Designing a minibinder against glutamate-ammonia-ligase adenylyltransferase

A site that mixes aromatic and aliphatic side chains with charged ones poses a chemical problem: burying greasy surface is generally favorable, but stripping water from the polar groups beside it has a cost. The target here, glutamate-ammonia-ligase adenylyltransferase from Actinomycetes, presented such a site. All structures and binding changes below were computed from modelled interfaces, and none was measured.

Target sequence: MENERLPQAADPTRHLKLGRGSLSDVEWLVQVIQLQHAHAHPALRTPTTLGALDAAVDSRLVAEDDAARLRDAWLLASRVRSAMTLWTNRTADVLPAERAALDAIARLLEYPPGSASVLEEEYLGVTRRARAVFERLFYGIDEQLDPRGA

Starting 93-residue minibinder: MDREKAFMLLSAFFRRIDEKKGEKGAKFLKENPDVLDLIVSFLLEAGEDGREEFIRLMEEKGFPKEFVEAFRKAAQDPYEFRLLRAAVRLIAR

The predicted pose of the binder on its target:
Amino acid sequence: MENERLPQAADPTRHLKLGRGSLSDVEWLVQVIQLQHAHAHPALRTPTTLGALDAAVDSRLVAEDDAARLRDAWLLASRVRSAMTLWTNRTADVLPAERAALDAIARLLEYPPGSASVLEEEYLGVTRRARAVFERLFYGIDEQLDPRGA
Amino acid sequence: MDREKAFMLLSAFFRRIDEKKGEKGAKFLKENPDVLDLIVSFLLEAGEDGREEFIRLMEEKGFPKEFVEAFRKAAQDPYEFRLLRAAVRLIAR
């Protein structure tokens, strides 16, 4: 039911670019932060997603632990997507469920042989953690940085 | 919301949908600032179920057909329209 934006058989959590907490979400959050704050924080005027994320940490707009979760997801999603392109020689943006294909991708990323499940769990884990950060920061209600709040 | 920030935000979102087709949508907005103003006003007032009306608005105003179709496909996931609406509100503050 929820797969109409993605290929009909694809699990949405496995989409490397458009999946929640994956590549496009991290980039979007960073772009919104840049648009909001670059006037007051010139270091945000950088062309790279990770450079802008670093500048956001330095400007205290994003906590270091939050940025680490976003960075981990961005880096792994980018590496997996590049490996998928090399392996399939086409634009394939869905993390495969087939064990042989996952193992091939993991080997391209220099995991030991037989690491299909390790790669899969790492990908789902980093994107899950990045999604939690994205939803808290983007939707604007975060009392954790000010525990004495109101 | 100043018009430059609105243009940059919408252009970035269009490229999120599709890099090449989104550039065509962004060019259309640059060439039609009255449509840009209308789009921003719509998105500030839209509810979560305003997606179909937004797509029809883009069609009516003459956005490139291939971009509108790319947007329609991506926005079948309601998450995409929700992200756009939320971003417009954040920037407008």
């Amino acid at each position: 039911m929820e797969n109409e934006r993605l290929p009909q058989a694809a699990d949405p959590t496995r989409h490397l670019k458009l999946g929640r907490g994956s590549l496009s979400d991290v980039e979007w959050l960073v772009q919104v932060i840049q648009l909001q704050h670059a006037h007051a924080h010139p270091a945000l005027r950088t062309p790279t997603t990770l450079g802008a994320l670093d500048a956001a940490v330095d400007s205290r707009l994003v906590a270091e632990d939050d940025a680490a979760r976003l960075r981990d997801a961005w880096l792994l999603a980018s590496r997996v997507r590049s490996a998928m392109t090399l392996w399939t020689n086409r634009t394939a943006d869905v993390l495969p469920a087939e064990r042989a294909a996952l193992d091939a991708i993991a080997r391209l990323l220099e995991y030991p042989p037989g690491s299909a499940s390790v790669l899969e769990e790492e990908y789902l884990g980093v994107t899950r953690r990045a999604r939690a950060v994205f939803e808290r920061l983007f939707y604007g209600i975060d009392e954790q940085l000010d525990p004495r709040g109101a | 919301m100043d018009r430059e920030k609105a243009f940059m935000l919408l252009s970035a979102f269009f490229r999120r949908i599709d890099e090449k087709k989104g550039e065509k949508g962004a060019k259309f907005l640059k060439e039609n600032p009255d449509v840009l103003d209308l789009i921003v006003s719509f998105l500030l007032e839209a509810g979560e179920d305003g997606r179909e009306e937004f797509i029809r608005l883009m069609e009516e105003k003459g956005f490139p057909k291939e971009f509108v179709e790319a947007f329609r496909k991506a926005a079948q996931d309601p998450y995409e329209f929700r992200l756009l609406r939320a971003a417009v509100r954040l920037i407008a503050r």

The starting binder used two helices. Helix 1 rested Met8, Leu9 and Phe13 against the patch formed by target Trp28 and Leu35, while its Arg16 paired with target Asp25. Helix 6 ran from target Arg20 and Asp25, past the rings of Trp28, Phe134, Phe138 and Tyr139, to Leu35 and Gln36. Each mutant was compared with the parent sequence, meaning the best design up to that point. All mutations were in the binder.

1. The first mutant combined G22A and L83K. Gly22, in helix 2, had no lasting target contact, while Leu83, in helix 6, lay against target Trp28, Phe134 and Phe138. Applied to the starting binder, the pair was predicted to favor binding, and the mutant became the parent sequence. Ala22 stayed off the interface. Lys83 still touched Trp28 and Phe134 and added a salt bridge to target Asp25, and binder Arg16 gained contact with Trp28. Lysine plausibly suited this spot by offering a hydrocarbon stem to the rings and a charge to the acid, though this mutant alone could not divide the credit.

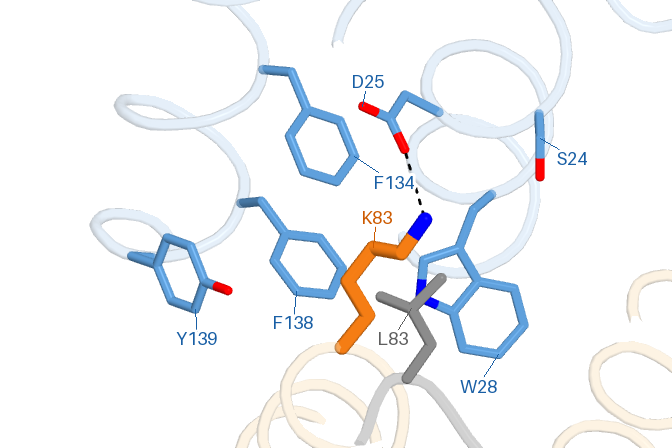
L83K near target Asp25, Trp28, Phe134 and Phe138, with the old side chain gray, the new one orange and target residues blue. Each close-up shows one of several predicted models, with close polar atoms joined by dashes; the discussion ignores those that don't recur across predictions.

2. A86G removed the helix 6 methyl group that touched target Phe138 and Tyr139. With this mutation engineered in, the target was predicted to find the binder an essentially unchanged partner, so Ala86 stayed. Gly86 only grazed Phe138, suggesting that the methyl contributed little.

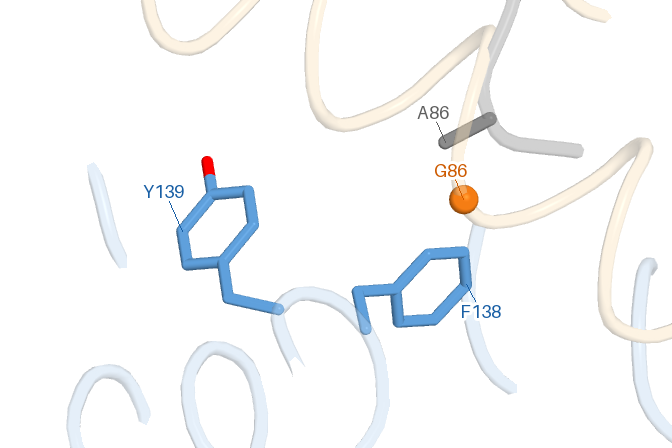
A86G beside target Phe138 and Tyr139.

3. L9V and K83L came together. Leu9, in helix 1, had touched target Trp28 and Leu35, and Lys83 had engaged target Asp25, Trp28 and Phe134. The pair yielded a far looser binder in the prediction and was dropped. The mutant could not be placed reliably on the target, so there were no new contacts to read. Either the shorter, less helix-friendly valine or the lost charge could have been responsible.

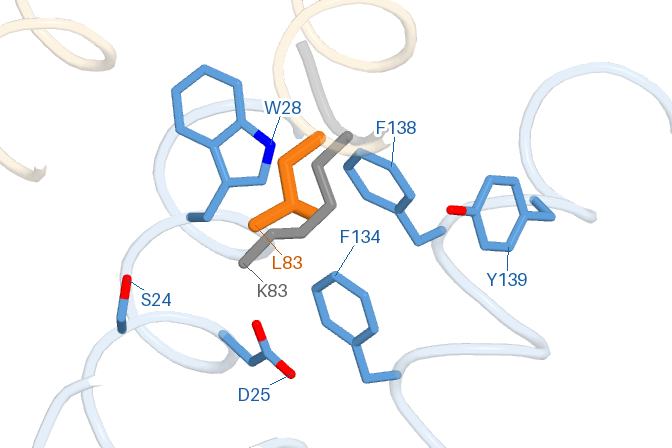
K83L, with the mutant laid onto the earlier design's pose, near target Asp25, Trp28 and Phe134.

4. K83L alone put leucine back in place of the lysine that paired with target Asp25 and lay on Trp28 and Phe134. Applied to the parent sequence, it was computed to disfavor binding strongly, and Lys83 was kept. No dependable binding arrangement emerged. Since Ala22 was still present, this isolated the value of the lysine, probably because leucine could cover the rings but offered nothing to the neighboring carboxylate.

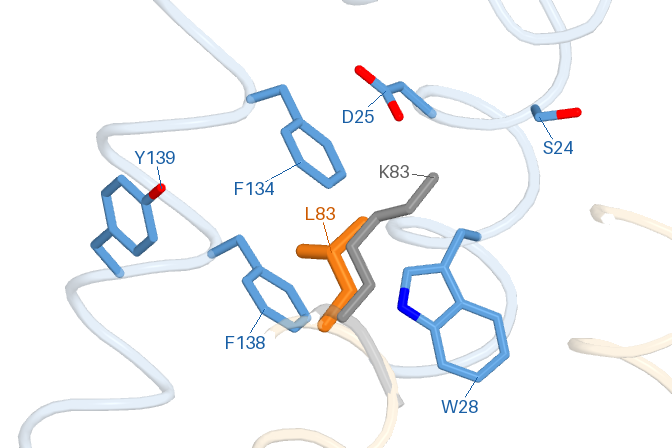
K83L among target Ser24, Asp25, Trp28, Phe134 and Phe138.

5. L90K changed a leucine near the end of helix 6, which in the parent sequence touched target Ile141. The target was predicted to find this mutant a far tighter partner, and it became the parent sequence. Lys90 lay along target Val32 and Phe138 and hydrogen-bonded to the Phe138 backbone. Helix 1 also gained hydrogen bonds, from Lys5 to the target Leu35 backbone and from the backbones of Met8 and Arg15 to target Gln31 and Lys17, respectively, while Arg16 stopped resting on target Ser24. A long stem with a polar tip may have anchored this end and helped seat the whole binder.

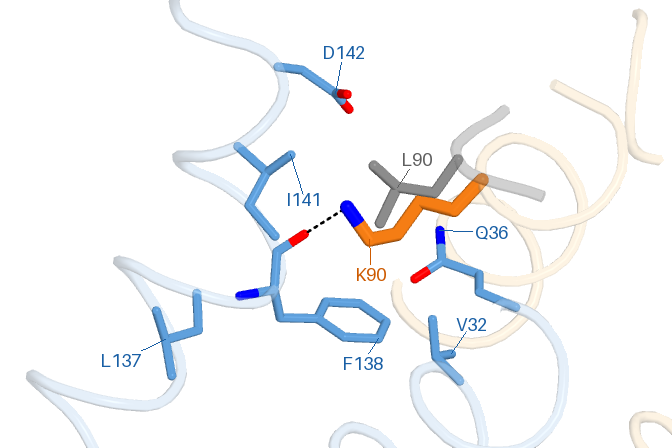
L90K near target Val32, Gln36, Phe138 and Ile141.

6. L9M put a longer, unbranched side chain in helix 1, where Leu9 now touched only target Leu35. The mutation yielded a looser predicted binder and was not kept. Met9 reached both Trp28 and Leu35 of the target, but binder Ile91 lost contact with target Gln36. The extra reach perhaps failed to repay that loss and the cost of ordering a flexible methionine.

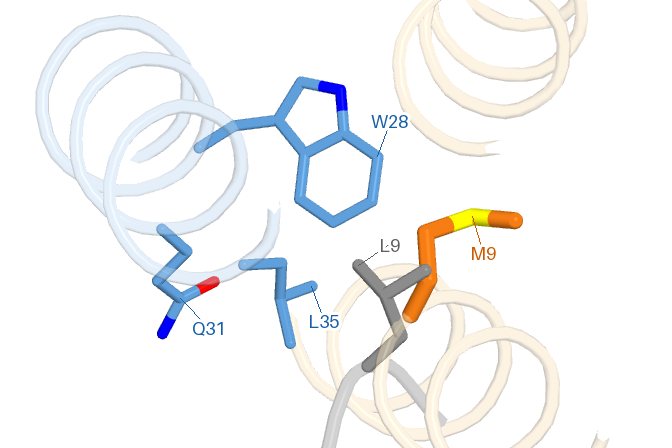
L9M beside target Trp28, Gln31 and Leu35.

7. Y79R and E80D altered neighbors in helix 6. Tyr79 had rested on target Arg20 and Asp25, hydrogen-bonding to the latter, while Glu80 had touched target Leu18 and hydrogen-bonded to Ser24 and Trp28. Together the mutations were predicted to disfavor binding heavily, and both were discarded. The model gave no trustworthy placement. Arginine may have been repelled by Arg20, or aspartate may have been too short for the hydrogen bonds, but the effects could not be separated.

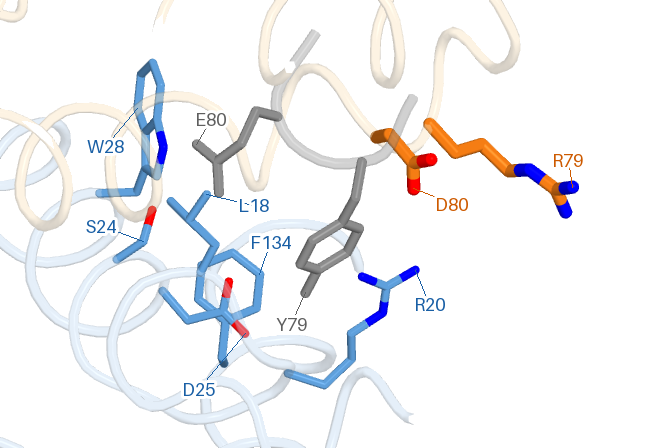
Y79R and E80D, laid onto the earlier design's pose, with target Leu18, Arg20, Ser24, Asp25 and Trp28.

8. L44K placed a charge in helix 3, at a leucine with no persistent target contact. With it engineered in, the target was expected to find the binder a much looser partner, so Leu44 stayed. Lys44 did not engage the target either. Binder Arg16 gained contacts with target Ser24, but the backbone hydrogen bonds of Met8 and Arg15 disappeared, as did a salt bridge from binder Glu19 to target Arg81. One inference was that Leu44 supported the fold that positioned helix 1.

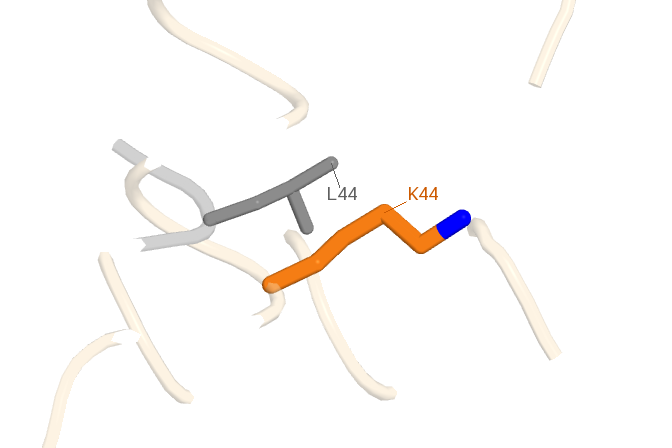
L44K, with no target residue close enough to be drawn.

9. R16A truncated a helix 1 arginine that lay against target Glu27 and Trp28, formed a salt bridge with Glu27, and hydrogen-bonded to Gln31, the Glu27 backbone and, through its own backbone, Lys17. The mutation yielded a far looser modelled binder and was rejected. Ala16 merely brushed target Lys17, Leu18 and Ser24. Binder Glu80 also lost its hydrogen bond to Trp28, and Ile91 its contact with target Gln36. Alanine was probably too small to cover Trp28 or reach the polar groups around it.

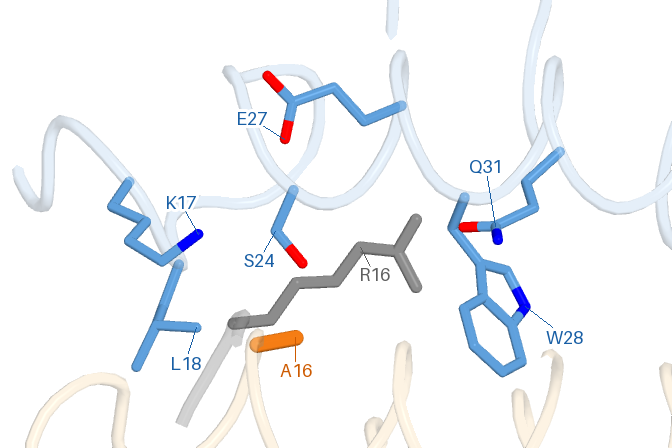
R16A among target Lys17, Ser24, Glu27, Trp28 and Gln31.

10. R82V replaced a helix 6 arginine that only skimmed target Tyr139. Applied to the parent sequence, it was predicted to disfavor binding sharply, and Arg82 remained. No reliable complex emerged, and so slight a contact did not explain the result. A beta-branched valine may have destabilized the helix.

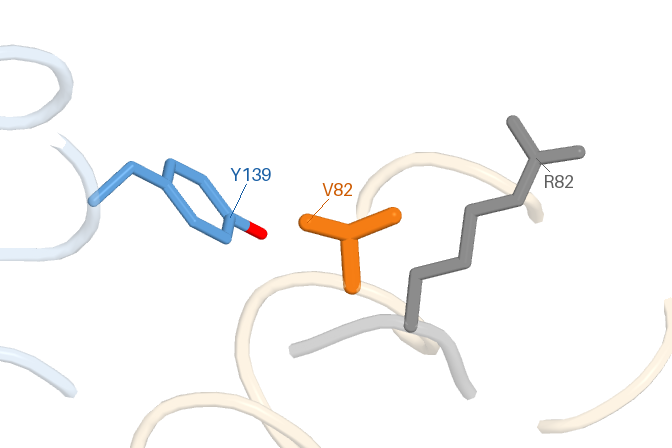
R82V, laid onto the earlier design's pose, beside target Tyr139.

11. L84M changed a helix 6 leucine that sat against target Trp28. The target was predicted to find this mutant a looser partner, and the parent sequence stood. Met84 still touched Trp28, but the salt bridge between binder Glu19 and target Arg81 was lost. As at position 9, leucine's branched shape may have fitted better than a flexible chain.

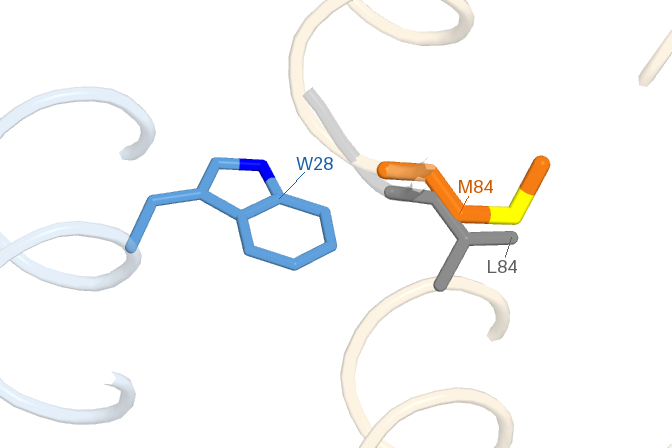
L84M beside target Trp28.

12. R16Q put a neutral amide in place of the arginine that engaged target Lys17, Glu27, Trp28 and Gln31. It yielded a binder computed to be about equivalent to the parent sequence, which kept Arg16. Gln16 lost the Glu27 contacts, but retained the hydrogen bonds to Lys17 and Gln31 and lay against target Ser24 and Trp28. The binder's Lys83 backbone gained a hydrogen bond to Trp28, while Met8 lost its bond to Gln31 and Glu80 let go of target Leu18 and Ser24. Set beside R16A, this suggested that reach and hydrogen bonding mattered more here than charge.

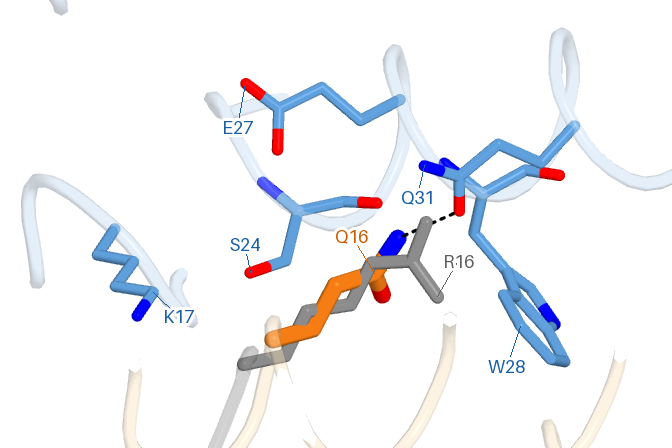
R16Q among target Lys17, Ser24, Glu27, Trp28 and Gln31.

13. Y79F removed the hydroxyl from the helix 6 tyrosine that touched target Arg20 and hydrogen-bonded to Asp25. The mutation was predicted to favor binding and entered the parent sequence. Phe79 made only glancing contact with target Arg20 and Tyr139. Binder Asp77 lost its salt bridge to Arg20, and Arg16 lost its hydrogen bond to target Gln31 while regaining contact with Ser24. These changes, mostly losses, did not explain the gain. Possibly removing the hydroxyl left Asp25 freer to pair with binder Lys83.

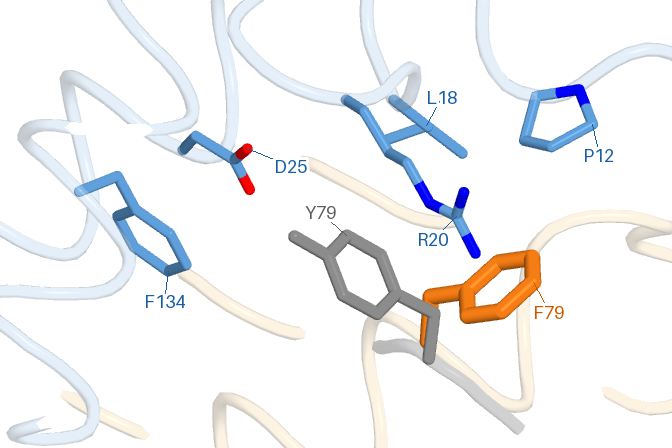
Y79F near target Leu18, Arg20, Asp25 and Phe134.

14. A22G restored glycine in helix 2, where alanine made no steady contact with the target. With this reversion, the target was predicted to find the binder a far looser partner, so Ala22 was retained. The mutant had no well-defined position on the target. Contacts offered no explanation, but alanine favors helices much more than glycine does and may have steadied the fold.

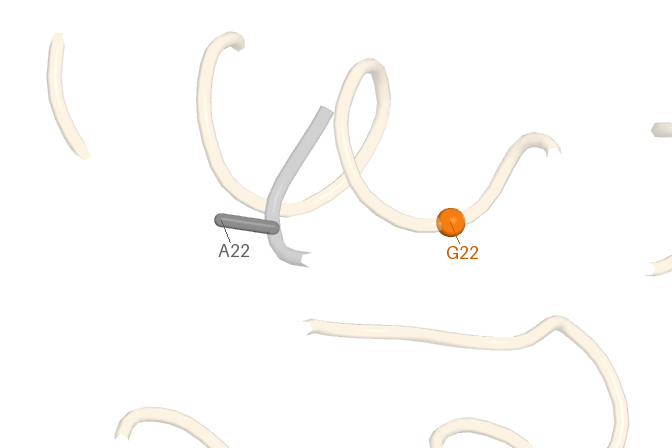
A22G, laid onto the earlier design's pose, with no target residue near enough to be drawn.

15. K83A shortened the lysine that by now hydrogen-bonded to target Ser24, paired with Asp25 and lay against Trp28, Phe134 and Phe138. It yielded a much looser predicted binder and was set aside. No convincing complex was modelled. Alanine presumably supplied neither the length to cover the rings nor the charged tip that leucine had also lacked.

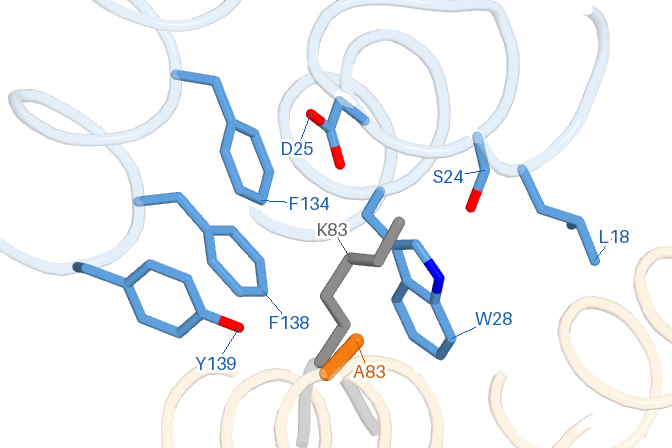
K83A, laid onto the earlier design's pose, with target Ser24, Asp25, Trp28, Phe134 and Phe138.

16. Q76F introduced an aromatic ring at a helix 6 glutamine with no sustained target contact. Applied to the parent sequence, it was computed to disfavor binding greatly, and Gln76 stayed. The binder's placement became uncertain, and the contacts gave no reason. The bulky ring may have disturbed local packing.

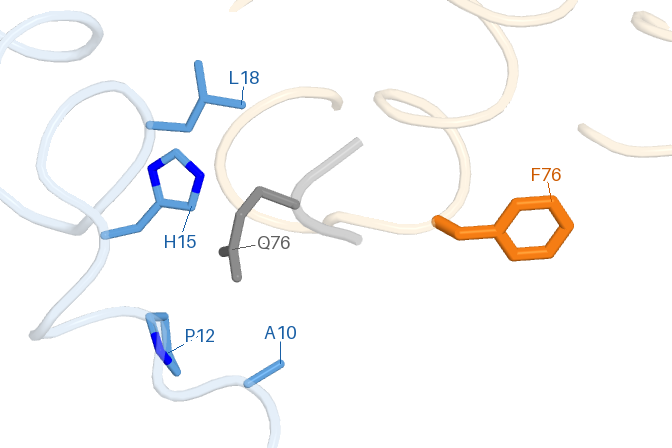
Q76F, laid onto the earlier design's pose, near target Ala10, Pro12, His15 and Leu18.

17. E80L and K83G were combined in helix 6. Glu80 had touched target Leu18 and hydrogen-bonded to Ser24 and Trp28, and Lys83 had spanned target Ser24, Asp25 and the aromatic cluster. The target was predicted to find this mutant a far looser partner, and neither mutation was kept. The binder shifted, with Leu80 making no lasting contact and Gly83 just grazing Trp28 and Phe138. Binder Leu9 and Phe79 settled against target Trp28 and Tyr139, respectively, while Met8 lost its hydrogen bond to target Gln31. The new packing apparently could not replace the lost interactions, although the share due to E80L remained unknown.

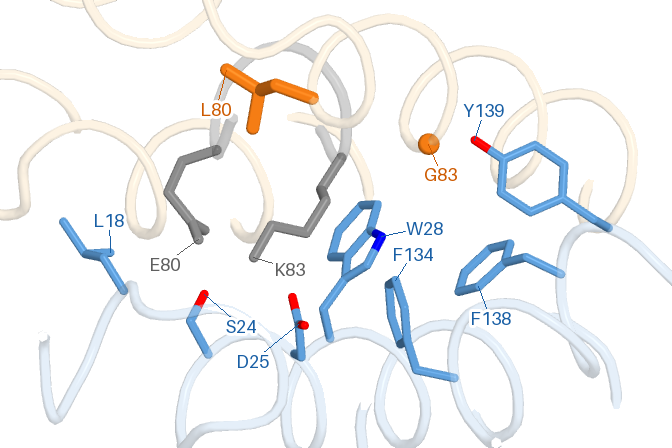
K83G and E80L near target Leu18, Ser24, Asp25, Trp28 and Phe138.

The best design overall was mutant 13, which carried G22A, Y79F, L83K and L90K. It had a confidently modelled interface and was predicted to bind far better than the starting design.

Final sequence: MDREKAFMLLSAFFRRIDEKKAEKGAKFLKENPDVLDLIVSFLLEAGEDGREEFIRLMEEKGFPKEFVEAFRKAAQDPFEFRKLRAAVRKIAR

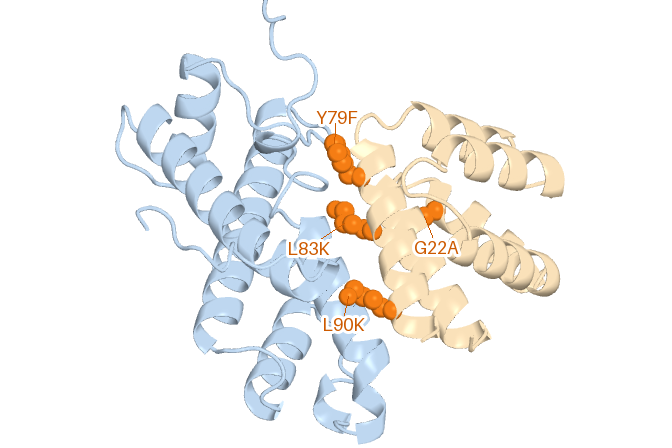
The whole final complex, with the target pale blue, the binder pale orange and side chains that differ from the start as orange spheres.

For this target, the predictions favored long side chains that covered hydrophobic surface and ended on a polar partner. Binder Lys83 crossed target Trp28, Phe134 and Phe138 to reach Asp25, and Lys90 lay along target Val32 to reach the Phe138 backbone. Both outperformed leucine. Binder position 16 needed a long polar residue, either arginine or glutamine. Leucine was preferred to methionine at positions 9 and 84, against target Leu35 and Trp28, and phenylalanine to tyrosine at 79, while 86 tolerated glycine. Binder Glu80, bonded to target Ser24 and Trp28, looked worth keeping, though it was never mutated alone.

The predictions argued against leucine or alanine at binder position 83 and alanine at 16. They also penalized glycine at 22, lysine at 44, phenylalanine at 76 and valine at 82, positions with little or no target contact that probably helped hold the two binding helices in place.